# Fitting a helical minibinder against an IclR-ED domain

How can a pair of helices grip a surface made mostly of loops? This site, on an IclR-ED domain-containing protein from Pseudomonadota, mixes nonpolar side chains, exposed backbone groups and charges. A binder has to cover the greasy parts while giving any polar group it buries a partner in place of water.

Target sequence: MVRGLSDGFDDEAWVTQIARPYIYDLCNEFVWPIAVATLSGTSMLMRQTTDHRSPLAIEKRGPGFRVPILASASGMAYLAFCPEEQRNAILDILAKSRHEEDKPARNRKKVHEALAEVRRRGFATNRRARRVSDEISLSVPVMAGDRLLAALTVRFACTAVAEAEGIQRFVPRLRSTALKIGAEFMLQAEQDARAAAGQPPIVATQ

Starting binder, 69 residues: GSGGSEGDEEEDKAELLKQIKIIEERLRKQREYYEKNKDSISEEERASVKRIIRALEEFLAKKKAKLAQ

Every structure here is a computational estimate, as is every gain, loss or tie, and none has been measured. Each design is made from, and compared with, the best one so far, called the baseline. Swaps always refer to the binder.

At the start, the binder's helix 1 runs past the target's R131 and V132 toward a loop containing P55, L56, A57 and I58. Helix 2 stretches from the target's N28, across that same loop, to T159 and A160.

## The aromatic contact on helix 2

Is predicted binding gained or reduced with F59Y? Reduced. The binder's F59 rests against the target's W32, L56, I58, A157 and A160, and tyrosine keeps the same neighbors. Its extra hydroxyl may be a little awkward in these nonpolar surroundings, but the contacts alone do not explain the drop.

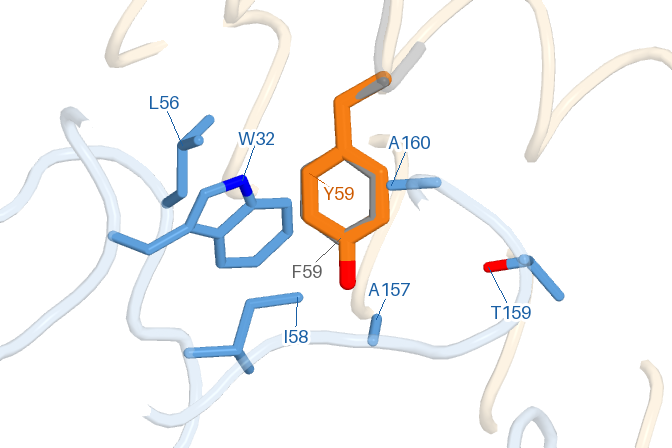
F59Y beside the target's W32, L56, I58, A157, T159 and A160, with the old side chain gray, the new one orange and target residues blue. Dashes in these pictures mark polar contacts in a single prediction; some don't hold up in repeat predictions, and the text doesn't count them.

Does a design with G1S, F59Y and K66A show enhanced predicted affinity over the baseline? No, diminished. Position 1, at the binder's loose end, makes no lasting contact either way. Tyrosine now misses the target's I58, and shortening K66 on helix 2 gives up packing against the target's V132 and T159. Since F59Y already lowers the prediction alone, the cost of K66A cannot be read from this design.

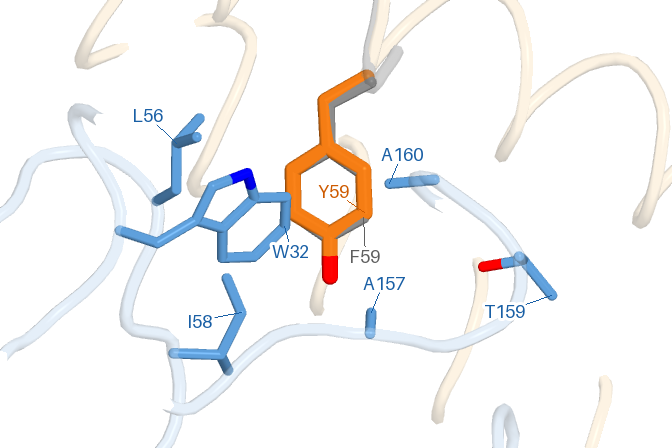
F59Y with the target's W32, L56, I58, A157, T159 and A160.

## The first turns of helix 1

Following E11A, A14I and Q19K, how does predicted binding compare with the baseline? It is far worse, and the model cannot place the binder reliably. The binder's E11 had formed a salt bridge with the target's R131, and Q19 a hydrogen bond with the target's S133, while A14 made no steady contact. Alanine cannot pair with arginine, which makes E11A a reasonable suspect, but the three swaps are not separated.

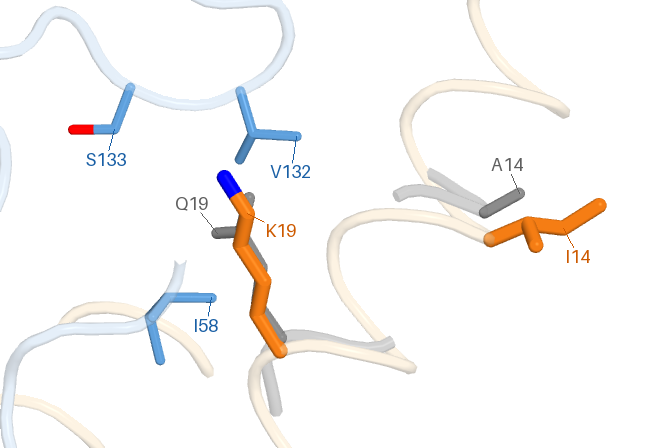
Q19K and A14I with the target's I58, V132 and S133.

Does E9R strengthen or weaken the modelled complex? It does neither. Position 9 has no lasting contact with the target as either glutamate or arginine, which probably explains why reversing its charge matters so little. The binder's neighboring D8 gains a salt bridge to the target's R131, with no overall benefit. The starting design remains the baseline.

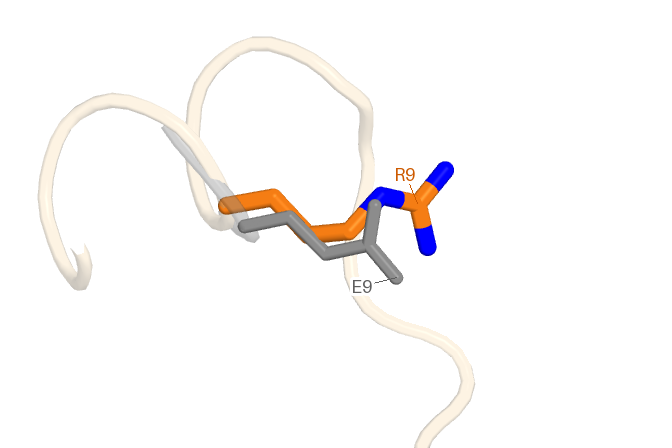
E9R, with no target residue near enough to be drawn.

## The target's A160 and the loop around P55

True or false: with K62N, the binder is no longer predicted to bind as well as the baseline. True, it is expected to bind less well. On helix 2, K62 lies against the target's T159 and A160 and hydrogen bonds to the A160 backbone. Asparagine bonds to the T159 backbone instead and touches only that residue, while the binder's K66 loses its hold on T159. Lysine's reach seems to matter here: its carbon chain supplies packing and carries the amine out to A160.

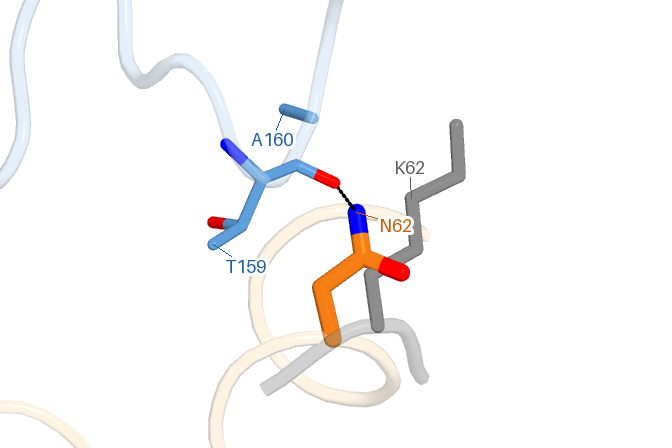
K62N with the target's T159 and A160.

Is computed binding gained or reduced with I23F? Reduced. On helix 1, I23 packs against the target's I58. Phenylalanine keeps that contact and adds the target's L56, yet the binder's K66 again comes away from T159. The larger ring may nudge the binder out of position, so touching more of the target need not mean fitting it better.

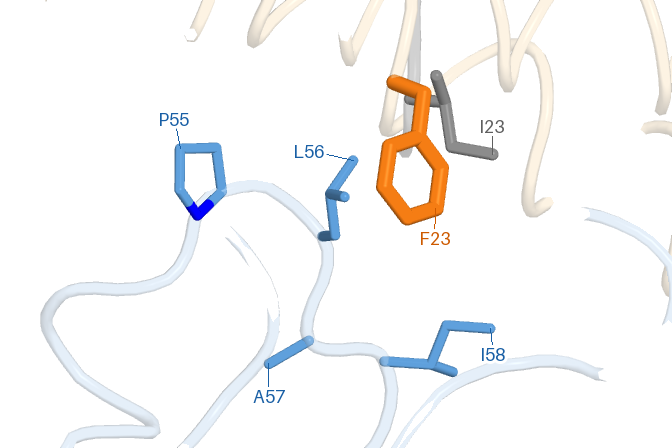
I23F with the target's P55, L56, A57 and I58.

Does the I52K design show enhanced predicted affinity over the baseline? Yes, enhanced, and it becomes the new baseline. Both side chains pack from helix 2 against the target's P55, so the contacts leave the gain unexplained. One possibility is that lysine covers the proline with its carbon chain while leaving its charged tip in water.

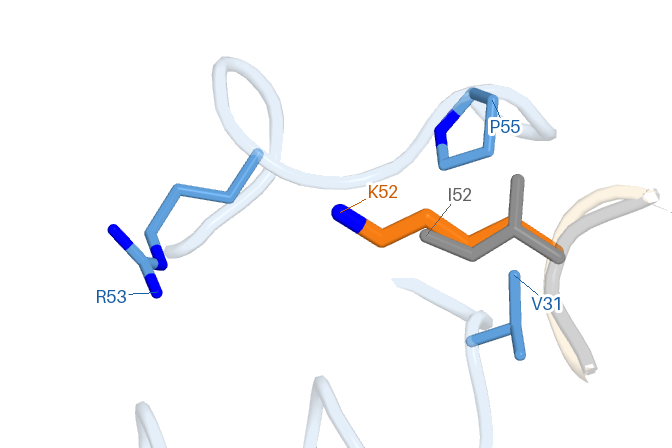
I52K with the target's V31, R53 and P55.

## Along helix 1 and across to position 59

Following I22F, R26E and F59N, how does the binder compare with the baseline in predicted binding? It does much worse, with no dependable bound structure. I22 only grazed the target's I58, but R26, also on helix 1, hydrogen bonded to the backbone of the target's P55 and A57. Glutamate cannot donate such bonds, even though its charge might suit the target's nearby K60. Asparagine at 59 also removes the ring that covered the target's W32, L56, A157 and A160. Either loss could be serious, and their shares are unknown.

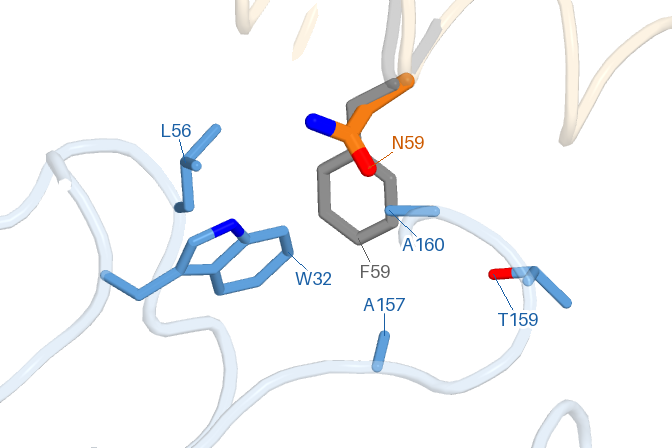
F59N, laid onto the earlier design's pose, with the target's W32, L56, A157, T159 and A160.

Does D8E strengthen or weaken the predicted complex? Neither. Near the start of helix 1, D8 just brushes the target's R131, and the longer glutamate finds no steady partner. The charge is preserved and there was little contact to lose, so the baseline stands.

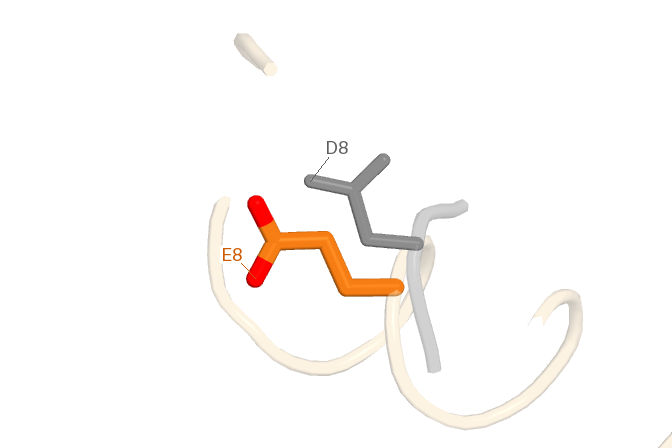
D8E, with no target residue within drawing range.

True or false: with R26M, modelled binding falls short of the baseline. True, by a wide margin, and the model no longer settles on a bound arrangement. Arginine both packed against the target's P55 and donated hydrogen bonds to the P55 and A57 backbone. Methionine is similarly long and flexible but has no side-chain donor, which suggests that length alone does not satisfy this loop.

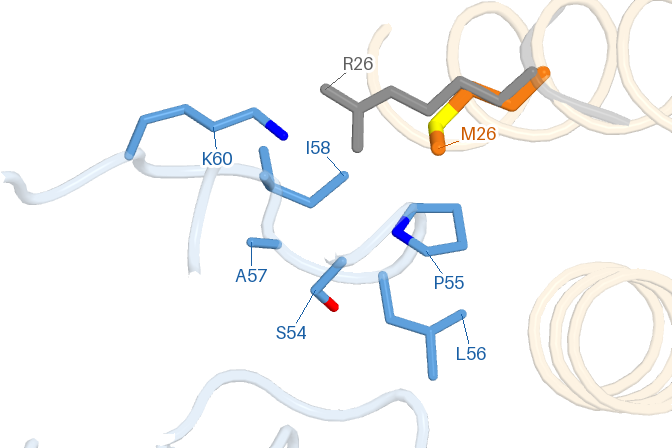
R26M, superimposed on the earlier design's pose, with the target's S54, P55, L56, A57, I58 and K60.

## The rim and the middle of the interface

Is predicted binding gained or reduced with D8E, S48I and K63L together? Gained, and all three swaps join I52K in the baseline. On helix 2, S48 hardly reached the target's N28, whereas the bulkier isoleucine packs against it. Position 63 still only skims the target's V132 and T159, and position 8 still only brushes R131. D8E was neutral alone, so the helix 2 swaps are the likelier source, perhaps through added nonpolar surface, though neither is isolated.

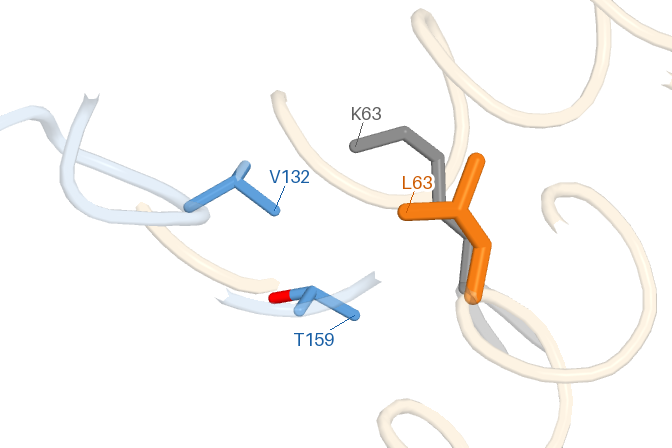
K63L with the target's V132 and T159.

Does the R26L design show enhanced computed affinity? No, it is greatly diminished. Leucine loses the hydrogen bonds to the target's P55 and A57 and scarcely reaches P55. Packing also disappears between the binder's D12 and the target's R131, the binder's Q19 and the target's I58, and the binder's A55 and the target's L56. A new bond from the binder's K66 to the target's V132 backbone does not make up for this. Such scattered changes suggest that position 26 helps seat the whole binder.

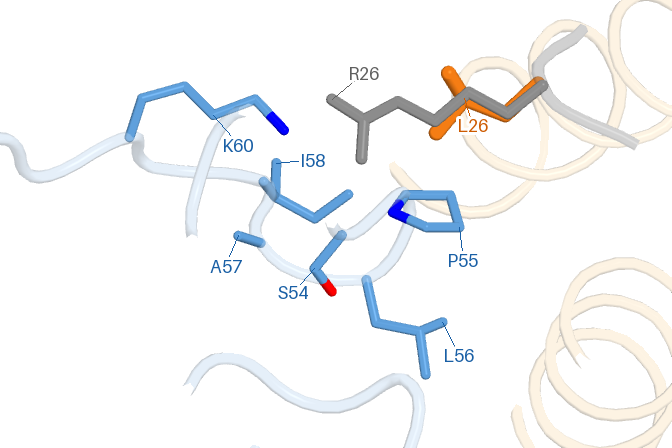
R26L with the target's S54, P55, L56, A57, I58 and K60.

Following G4L, Q19K and F59Y, how does expected binding compare with the baseline? It is comparable, so the swaps are not kept. Position 4 stays clear of the target. Lysine at 19 packs against the target's I58 and V132 as glutamine does in this baseline, and tyrosine keeps phenylalanine's partners. Elsewhere, the binder's I22 gains packing on the target's I58, while E15 loses it on R131. Q19K is therefore tolerable in this setting, and the earlier cost of F59Y either depends on context or is offset here.

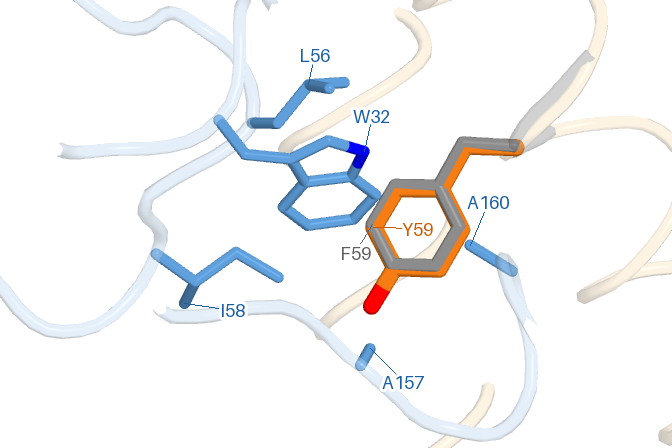
F59Y with the target's W32, L56, I58, A157 and A160.

Does E8D strengthen or weaken the modelled complex? It does neither. Either acid makes only glancing contact with the target's R131, and new packing between the binder's K52 and the target's V31 brings no overall gain. The baseline keeps E8, but this reversal is further evidence that D8E contributed little to the earlier improvement.

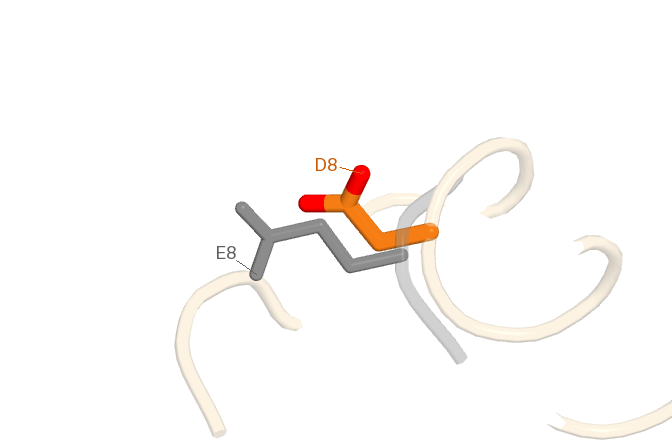
E8D, with no target residue close enough to appear.

True or false: with I48V, the binder is no longer predicted to bind as well. False, it is expected to bind about as well. Valine is a carbon shorter than isoleucine but still packs against the target's N28. Either branched side chain appears sufficient at this edge, and I48 stays.

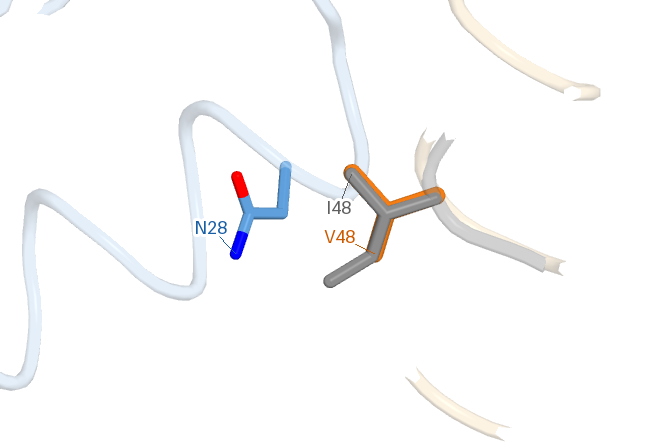
I48V with the target's N28.

Is computed binding gained or reduced with R51N? Neither, it is essentially unchanged. On helix 2, R51 hydrogen bonds to the backbone of the target's N28 and packs against E29. Asparagine bonds to the backbone of both, so the ability to hydrogen bond may matter more here than length or charge. The baseline retains R51.

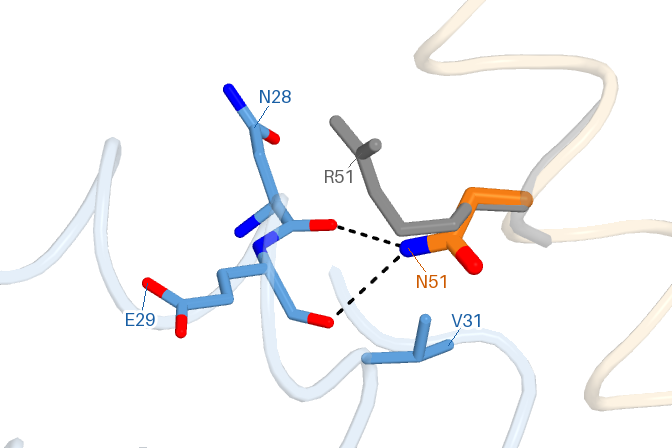
R51N with the target's N28, E29 and V31.

## Position 26 and the target's backbone

Does the R26N design show enhanced predicted affinity over the baseline? No, comparable, and R26 stays. Asparagine gives up the bond to the target's A57 and the packing on P55, but its amide still hydrogen bonds to the P55 backbone. It also removes a positive charge from beside the target's K60, and the binder's K52 gains packing on the target's V31. These changes may balance out. Unlike methionine and leucine, asparagine is a donor, which may be why it holds up.

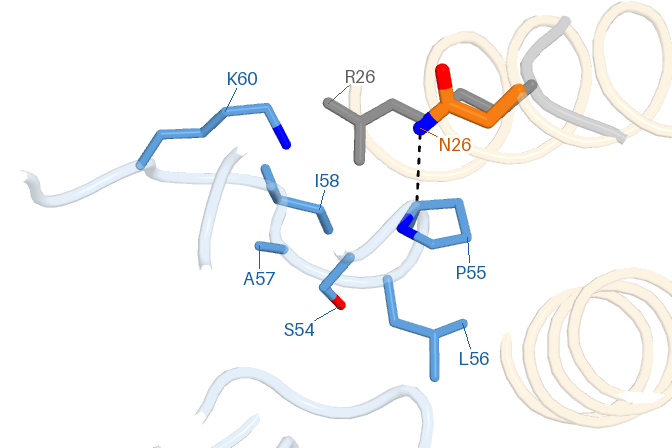
R26N with the target's S54, P55, L56, A57, I58 and K60.

Following R26I, how does predicted binding compare with the baseline? It is worse, though less severely than with leucine. Isoleucine packs against the target's P55 but cannot bond to the loop's backbone. The binder's Q19, A55 and K66 lose packing on the target's I58, L56 and V132, respectively, while I22 gains it on I58 and K66 bonds to the V132 backbone. Covering the proline may soften the loss, but it apparently cannot replace a hydrogen bond.

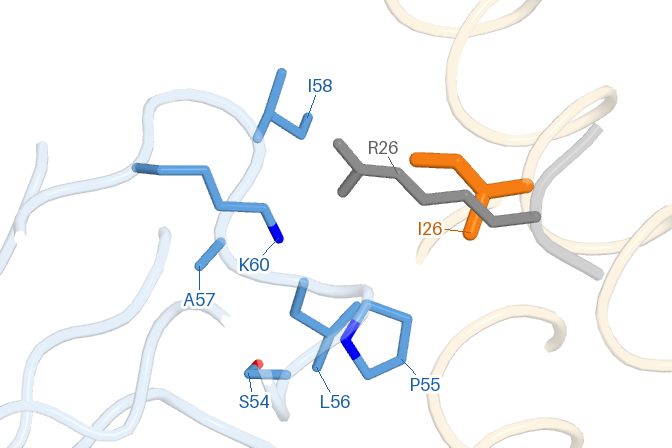
R26I with the target's S54, P55, L56, A57, I58 and K60.

## What this target wants

The best design overall carries D8E, S48I, I52K and K63L. It has a confidently modelled interface and is predicted to bind better than the starting design.

Final binder: GSGGSEGEEEEDKAELLKQIKIIEERLRKQREYYEKNKDSISEEERAIVKRKIRALEEFLAKLKAKLAQ

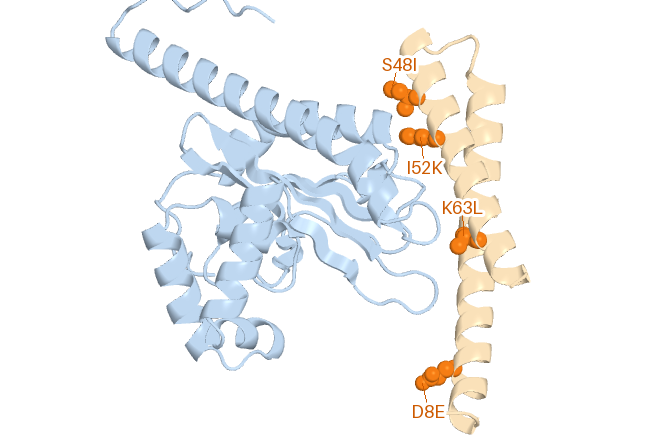
The whole final complex, with the target pale blue, the binder pale orange and side chains that differ from the start as orange spheres.

The predictions most clearly favor a hydrogen-bond donor at binder position 26, facing the backbone around the target's P55. Arginine and asparagine both serve, whereas methionine, leucine and isoleucine are best avoided. The binder's 51 likewise accepts either donor against the target's N28 backbone, and lysine is preferred to asparagine at 62, where it reaches the target's A160.

In the nonpolar middle, the predictions favor phenylalanine at binder position 59, against the target's W32, L56, A157 and A160, and tyrosine never comes out ahead. Isoleucine is preferred to phenylalanine at 23, beside the target's I58. The binder's L16, A55 and L56 also pack against the target but were never varied.

Toward the edges, the predictions favor lysine over isoleucine at binder position 52, and isoleucine or valine at 48 with leucine at 63, although those two positions improved only as part of a group. The binder's acidic E11 and D12 pair with the target's R131 and look worth keeping, though neither was tested alone. The swaps tried at 8 and 9 make little predicted difference.